# A nanobody against a HIT domain-containing protein

The target is a HIT domain-containing protein from Pseudomonadota, possibly one domain of a longer chain.

Target sequence: MPDAFDLDARLASDSHFVADGPLSQLRLIDDTRFPWLVLVPRLAGASEWLDLPGDAQRLLLAEINQAGRLLRASGRCDKINIGALGNIVRQLHVHVVARVEGDSAWPGPVWGWGSMQRFGNEARDARLAELREKLSWERT

Starting nanobody: EVQLVESGGGQVETGGSLRLSCQASGSISSIFPMAWFRQRPGKEREFVATIFVESGTTTYGSSVKGRFTISRDNAKSTVYLQMNSLKPEDTAVYYCYALLRGSESWGQGTQVTVSS

Computed backbone of the complex, before any changes:
Amino acid sequence: MPDAFDLDARLASDSHFVADGPLSQLRLIDDTRFPWLVLVPRLAGASEWLDLPGDAQRLLLAEINQAGRLLRASGRCDKINIGALGNIVRQLHVHVVARVEGDSAWPGPVWGWGSMQRFGNEARDARLAELREKLSWERT
Amino acid sequence: EVQLVESGGGQVETGGSLRLSCQASGSISSIFPMAWFRQRPGKEREFVATIFVESGTTTYGSSVKGRFTISRDNAKSTVYLQMNSLKPEDTAVYYCYALLRGSESWGQGTQVTVSS
């Protein structure tokens, strides 16, 4: 058996599982203020993007692109913001956020801005269902 | 052009085992990352397992960990999926996936049916 991937407890508590990709879990950040996904590579001990093997880096890029396309398909989107920070949660995770001109943090980044506004159960379930319906790993 | 051809699907009882194969054909080398996805009836396509070329590292979706094993034969450009302890929930079309030079390739799929 390979080493078990173990999702960081803060990531688990602050997000909801959407789907597995070929490298990462795709998760919805539990915050109604912004359409906000995060990719968490399922590689034990992974901390930095640049330390991933080259083929894993390429899969992560494909997943980031898919997450961005998913967000654009799921609502109004003027820009996609992408970031990997990790100063608090050291487990490698890549944020992909849909931005609209005039959103509450515009034009600044969402990281560190304001306070998370968590989903209610029904809204969360509806959002997850919509994301899963629109997600496609199939090429056209 | 890379073509991916899956084989090994079929019908098996709960608790049984099957071994899927995916052979890459074409004019390329045998070394590139390969993965399995599946699509259960009425569900979105979901990740099953990936094997990385250089490291031999593997990763698995949460629904199959501990039961499925991905492996490869680089000389034959073939990836295998050993599926053990099969459950009715594993019934799906299983698709082979490869990422070669930034291009994603998919097979046409092989049906796995797990009966009660």

The site spans the target's Asp20 to Leu23, Arg42, a helix carrying Asp55 to Leu59, and the tail around Trp137. Numbering is sequential along each chain, without an antibody scheme. All structures and binding effects here are computed, and none is measured. Every edit is made in the binder, and each mutant is compared with the working design, the best so far.

## CDR1 and CDR3

Does arginine in place of both Pro33 and Tyr97 reduce binding? Yes, predicted binding falls steeply. The binder's Pro33 rests on the target's Asp55, and its Tyr97 on Leu59, but the mutant has no dependable pose. Two long, charged side chains may be hard to accommodate near that leucine, though either could be responsible.

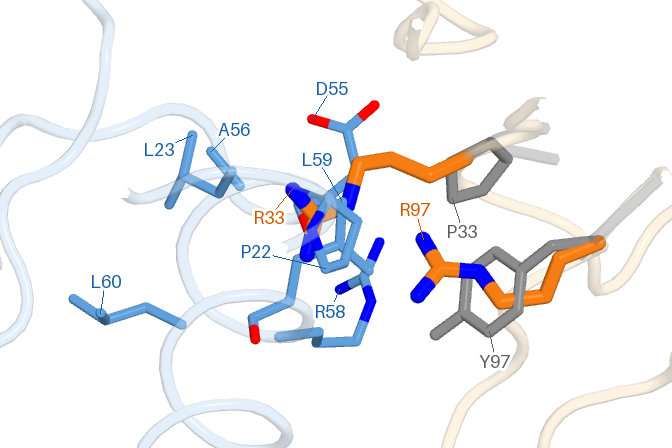
Arginines 33 and 97 overlaid on the earlier pose near the target's Asp55 and Leu59, with old side chains gray, new ones orange and target residues blue. The close-ups each come from a single predicted structure, whose polar contacts are dashed; only those that persist from model to model count as bonds in the text.

## CDR2

With serine in place of Thr50, how does the binder compare with the working design? It is predicted to bind worse. Thr50 hydrogen-bonds to the backbone of the target's Pro22. Serine keeps the hydroxyl and lacks only a methyl group, yet the mutant cannot be placed reliably, and the contacts do not say why.

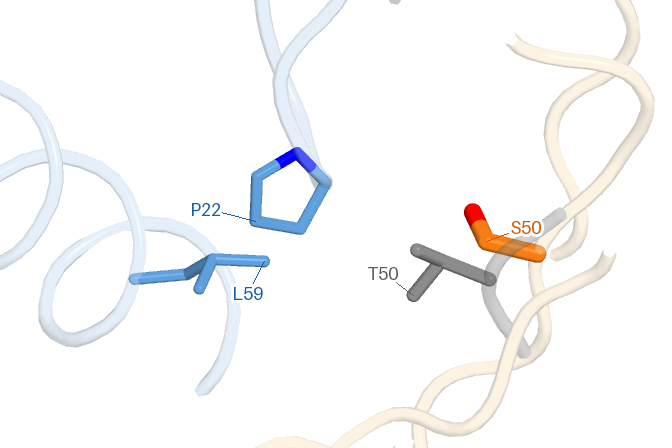
Serine in place of Thr50, with the target's Pro22 and Leu59.

Would a mutant with tyrosine in place of Phe52 and valine in place of Glu54 outcompete the working design? No, it is expected to lose by a wide margin. Phe52 lies against the target's Leu23, Asp55, Ala56 and Leu59, while Glu54 only grazes Asp55. No convincing pose remains. An added hydroxyl may suit this largely nonpolar patch poorly, but the two effects cannot be separated.

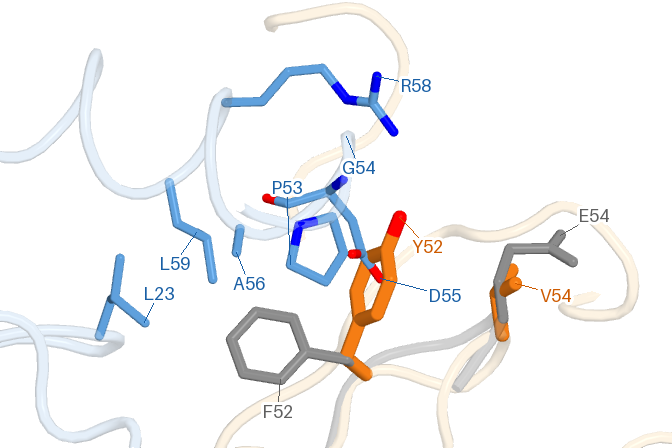
Tyrosine 52 and valine 54 overlaid on the earlier pose, near the target's Leu23, Asp55, Arg58 and Leu59.

What does isoleucine in place of Thr57 do to recognition of the target? Predicted recognition improves. Threonine hardly reaches the target's Leu43, whereas the larger, nonpolar isoleucine settles against it, a plausible source of the gain. The binder's Tyr97 also picks up the target's Pro22. This mutant becomes the working design.

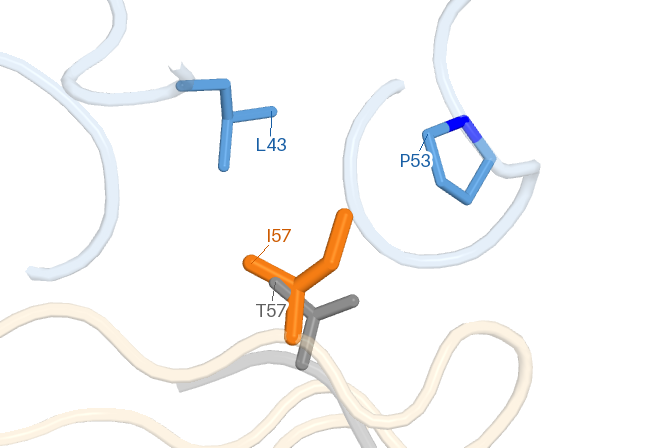
Isoleucine in place of Thr57, with the target's Leu43 and Pro53.

Does asparagine in place of Phe52 weaken binding? Yes, the predicted loss is large. The ring that covers the target's Leu23, Ala56 and Leu59 gives way to a short polar amide, and the pose becomes uncertain. That patch probably needs a hydrophobic partner.

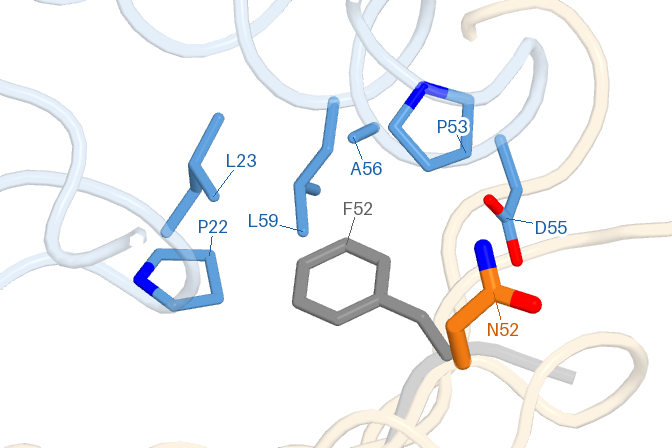
Asparagine in place of Phe52, overlaid on the earlier pose near the target's Leu23, Ala56 and Leu59.

How does the binder compare with leucine in place of Phe52? It is predicted to bind far better. Leucine keeps only Asp55 and Ala56 among the ring's target partners. Elsewhere, the binder's Thr50 now nestles against Pro22 and its Glu104 hydrogen-bonds to Gln66, although its Trp106 leaves Glu138 and its Glu44 nears that like charge. A smaller hydrophobic side chain may let the surrounding surfaces fit better. Leu52 joins the working design.

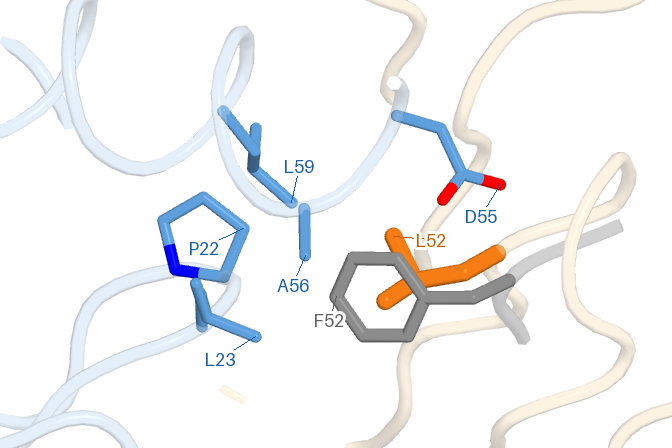
Leucine in place of Phe52, with the target's Leu23, Asp55, Ala56 and Leu59.

Would valine in place of Leu52 outcompete the working design? No, it is predicted to fall far behind. Valine still touches the target's Asp55 and Ala56, but the binder shifts, and its Glu44 moves away from the target's Glu138. Being shorter and branched next to the backbone, valine perhaps cannot make those contacts from the same position.

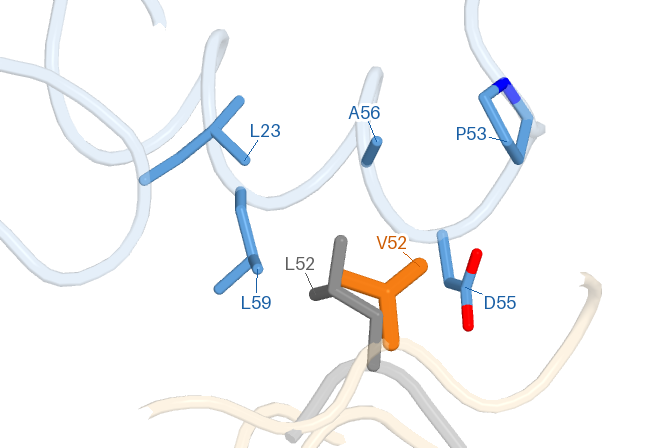
Valine in place of Leu52, with the target's Asp55, Ala56 and Leu59.

## CDR1 and CDR2 beside the helix and Pro22

How do leucine in place of Phe32 and serine in place of Thr50 affect recognition? Together they improve it in the prediction. Phe32 has no stable contact, whereas leucine lies against the target's Asp55, Arg58 and Leu59. Serine preserves threonine's hydrogen bond and packing with Pro22. The binder's Leu52 gains Leu59, while its Leu99 loses that residue, Phe37 loses Pro22 and Ser55 loses Pro53.

The new leucine contacts are a tempting explanation, but that edit is never tested alone, and serine's earlier setback came in a different background. Both edits are carried forward.

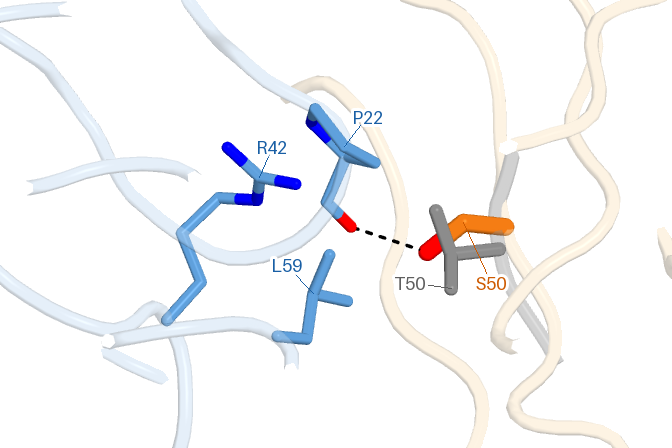
Serine in place of Thr50, with the target's Pro22, Arg42 and Leu59.

Does tyrosine in place of Glu54 reduce binding? Yes, sharply, as modelled. In the working design, Glu54 forms a salt bridge with the target's Arg58, despite lying near the negative Asp55. Tyrosine keeps the backbone hydrogen bond and packing with Asp55 but cannot form the bridge, and the binder's Leu32 and Leu52 both lose Leu59. The bridge seems to be worth more than relief from the like charge.

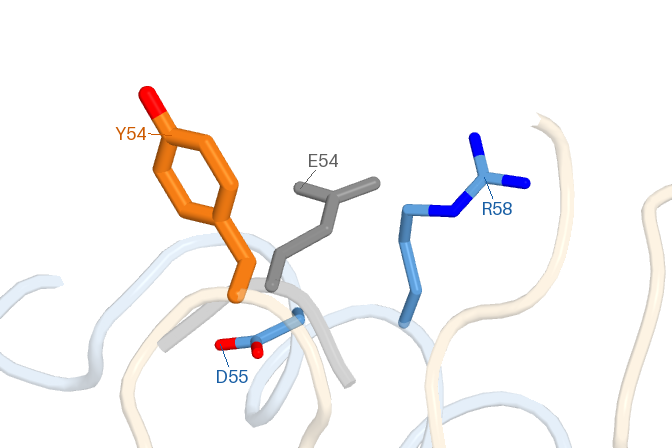
Tyrosine in place of Glu54, with the target's Asp55 and Arg58.

With alanine in place of Thr59, how does the binder fare? Its predicted binding is much worse. Thr59 both hydrogen-bonds to the target's Arg42 and leans on it. Alanine has no hydroxyl and scarcely reaches the arginine, which likely explains the drop.

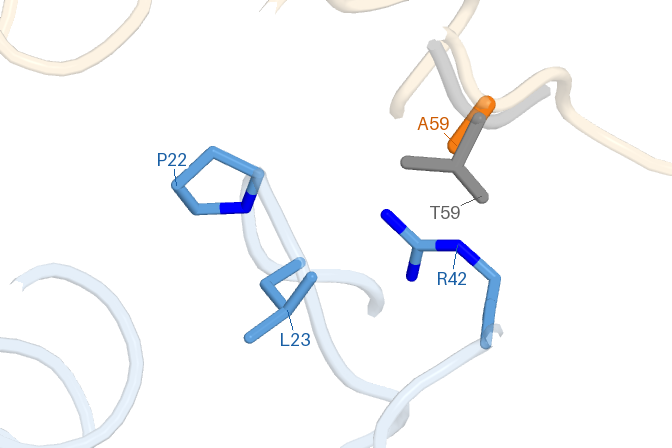
Alanine in place of Thr59, with the target's Pro22, Leu23 and Arg42.

Would aspartate in place of Ser50 outcompete the working design? No, it is expected to lose heavily. Aspartate still touches the target's Pro22, but the hydrogen bond to its backbone disappears and the pose moves. Proline's backbone offers only a carbonyl oxygen, which needs a donor such as the hydroxyl of serine or threonine, and a charged aspartate cannot supply one.

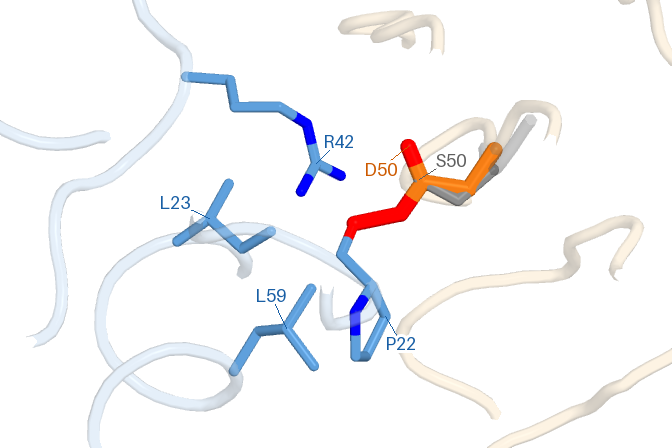
Aspartate in place of Ser50, with the target's Pro22, Leu23 and Arg42.

## Across the three loops

What do tyrosine in place of Leu32 and phenylalanine in place of Tyr97 do to recognition? Predicted recognition suffers badly. Tyr32 makes none of leucine's steady contacts with the target's Asp55, Arg58 and Leu59, while Phe97 keeps Pro22 and adds Trp137. The original phenylalanine at position 32 also failed to engage, so a ring may fit poorly there, but neither edit is isolated.

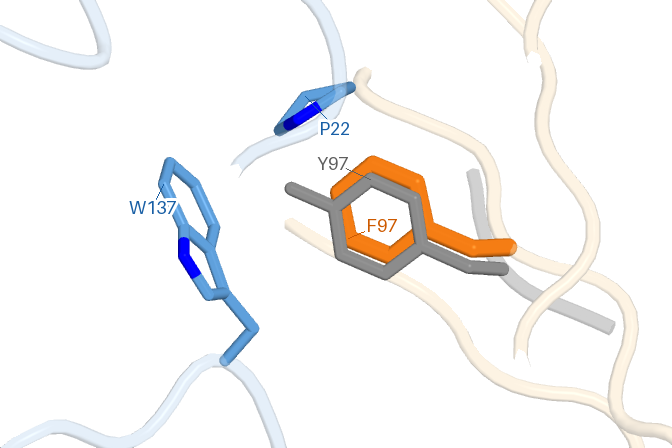
Phenylalanine in place of Tyr97, with the target's Pro22 and Trp137.

Do lysine in place of Ser50 and leucine in place of Thr59 weaken binding? Yes, the computed loss is severe, and no trustworthy pose emerges. The edits remove the hydroxyls that bond to the target's Pro22 and Arg42. Lysine also brings bulk and positive charge toward that arginine, so either edit could do the damage.

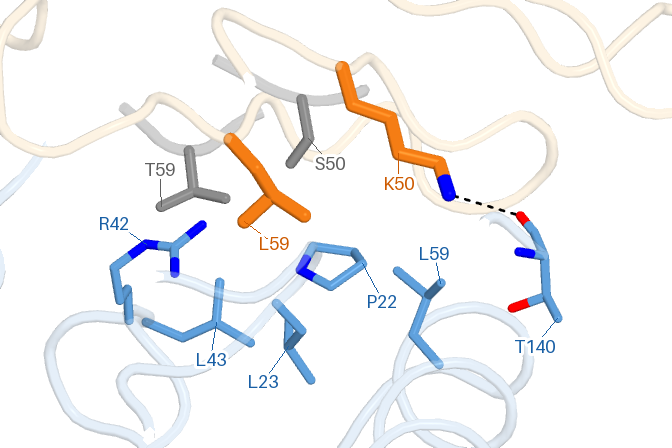
Lysine 50 and leucine 59 in the binder, with the target's Pro22, Leu23 and Arg42.

With glutamate in place of Leu52 and glutamine in place of Ser55, how does the binder compare? It is predicted to bind far worse. Leu52 covers the target's Asp55, Ala56 and Leu59, and the binder's Ser55 hydrogen-bonds to Asp55 through both backbone and side chain. The mutant's placement is unresolved. A negative charge beside Asp55 could be unfavorable, and glutamine may be too long to replace serine's bond.

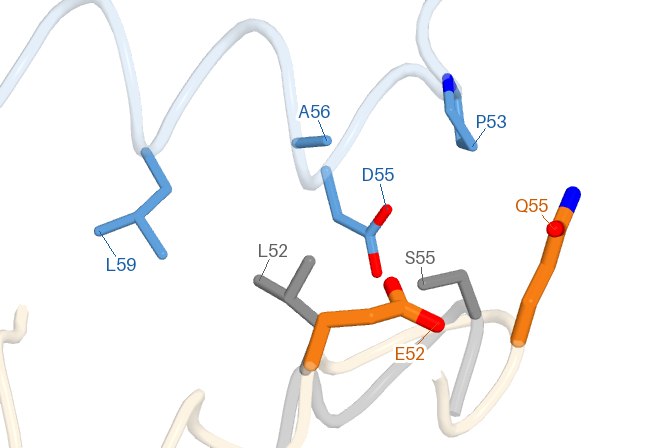
Glutamate 52 and glutamine 55 overlaid on the earlier pose, near the target's Asp55, Ala56 and Leu59.

Would glycine in place of Pro33 outcompete the working design? No, it is expected to trail far behind. Pro33 now rests on the target's Leu59, which glycine only brushes. The binder's Leu32 also loses Asp55, though its Leu99 gains Leu59 and its Glu104 meets Trp137. Proline probably provides both a nonpolar surface and stiffness that holds CDR1 in place.

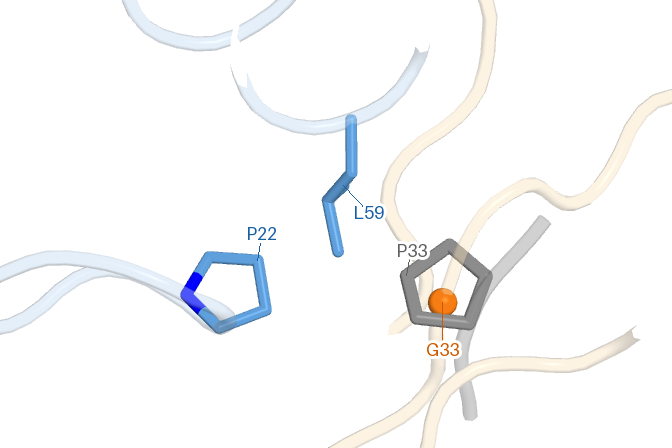
Glycine in place of Pro33, with the target's Pro22 and Leu59.

## What this target wants

The best design carries Leu32, Ser50, Leu52 and Ile57. It has a confidently modelled interface and is predicted to bind far better than the starting nanobody.

Final sequence: EVQLVESGGGQVETGGSLRLSCQASGSISSILPMAWFRQRPGKEREFVASILVESGITTYGSSVKGRFTISRDNAKSTVYLQMNSLKPEDTAVYYCYALLRGSESWGQGTQVTVSS

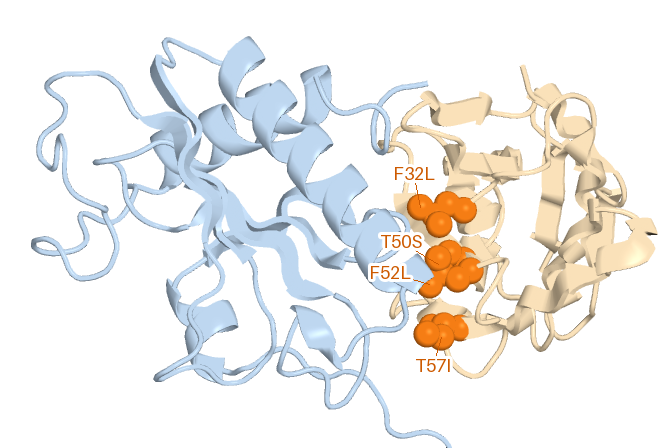
The final complex, with the target pale blue, the binder pale orange and the changed side chains as orange spheres.

Along the target's helix, the predictions favor moderately sized nonpolar side chains: the binder's Leu32, Pro33 and Leu52 all meet Leu59. Beside them, they favor glutamate at position 54 to pair with the target's Arg58, with the binder's Ser55 bonding to Asp55. Small hydroxyl-bearing residues suit positions 50 and 59, facing the target's Pro22 backbone and Arg42. Isoleucine is preferred to threonine at 57, although its partner in the final model is Pro53 rather than Leu43.

The binder's framework and CDR3 complete the surface. Its Phe47 covers Asp20 to Pro22 and Arg42, its Tyr97 rests on Pro22, and its Phe37, Gln39, Arg45, Tyr95 and Glu104 engage the target's tail. Of these, only Tyr97 is varied, and never alone.

The predictions argue against polar residues or valine at 52, glycine at 33, charge at 50, and giving up the salt bridge at 54 or the hydroxyl at 59. Less certainly, they also disfavor an aromatic ring at 32.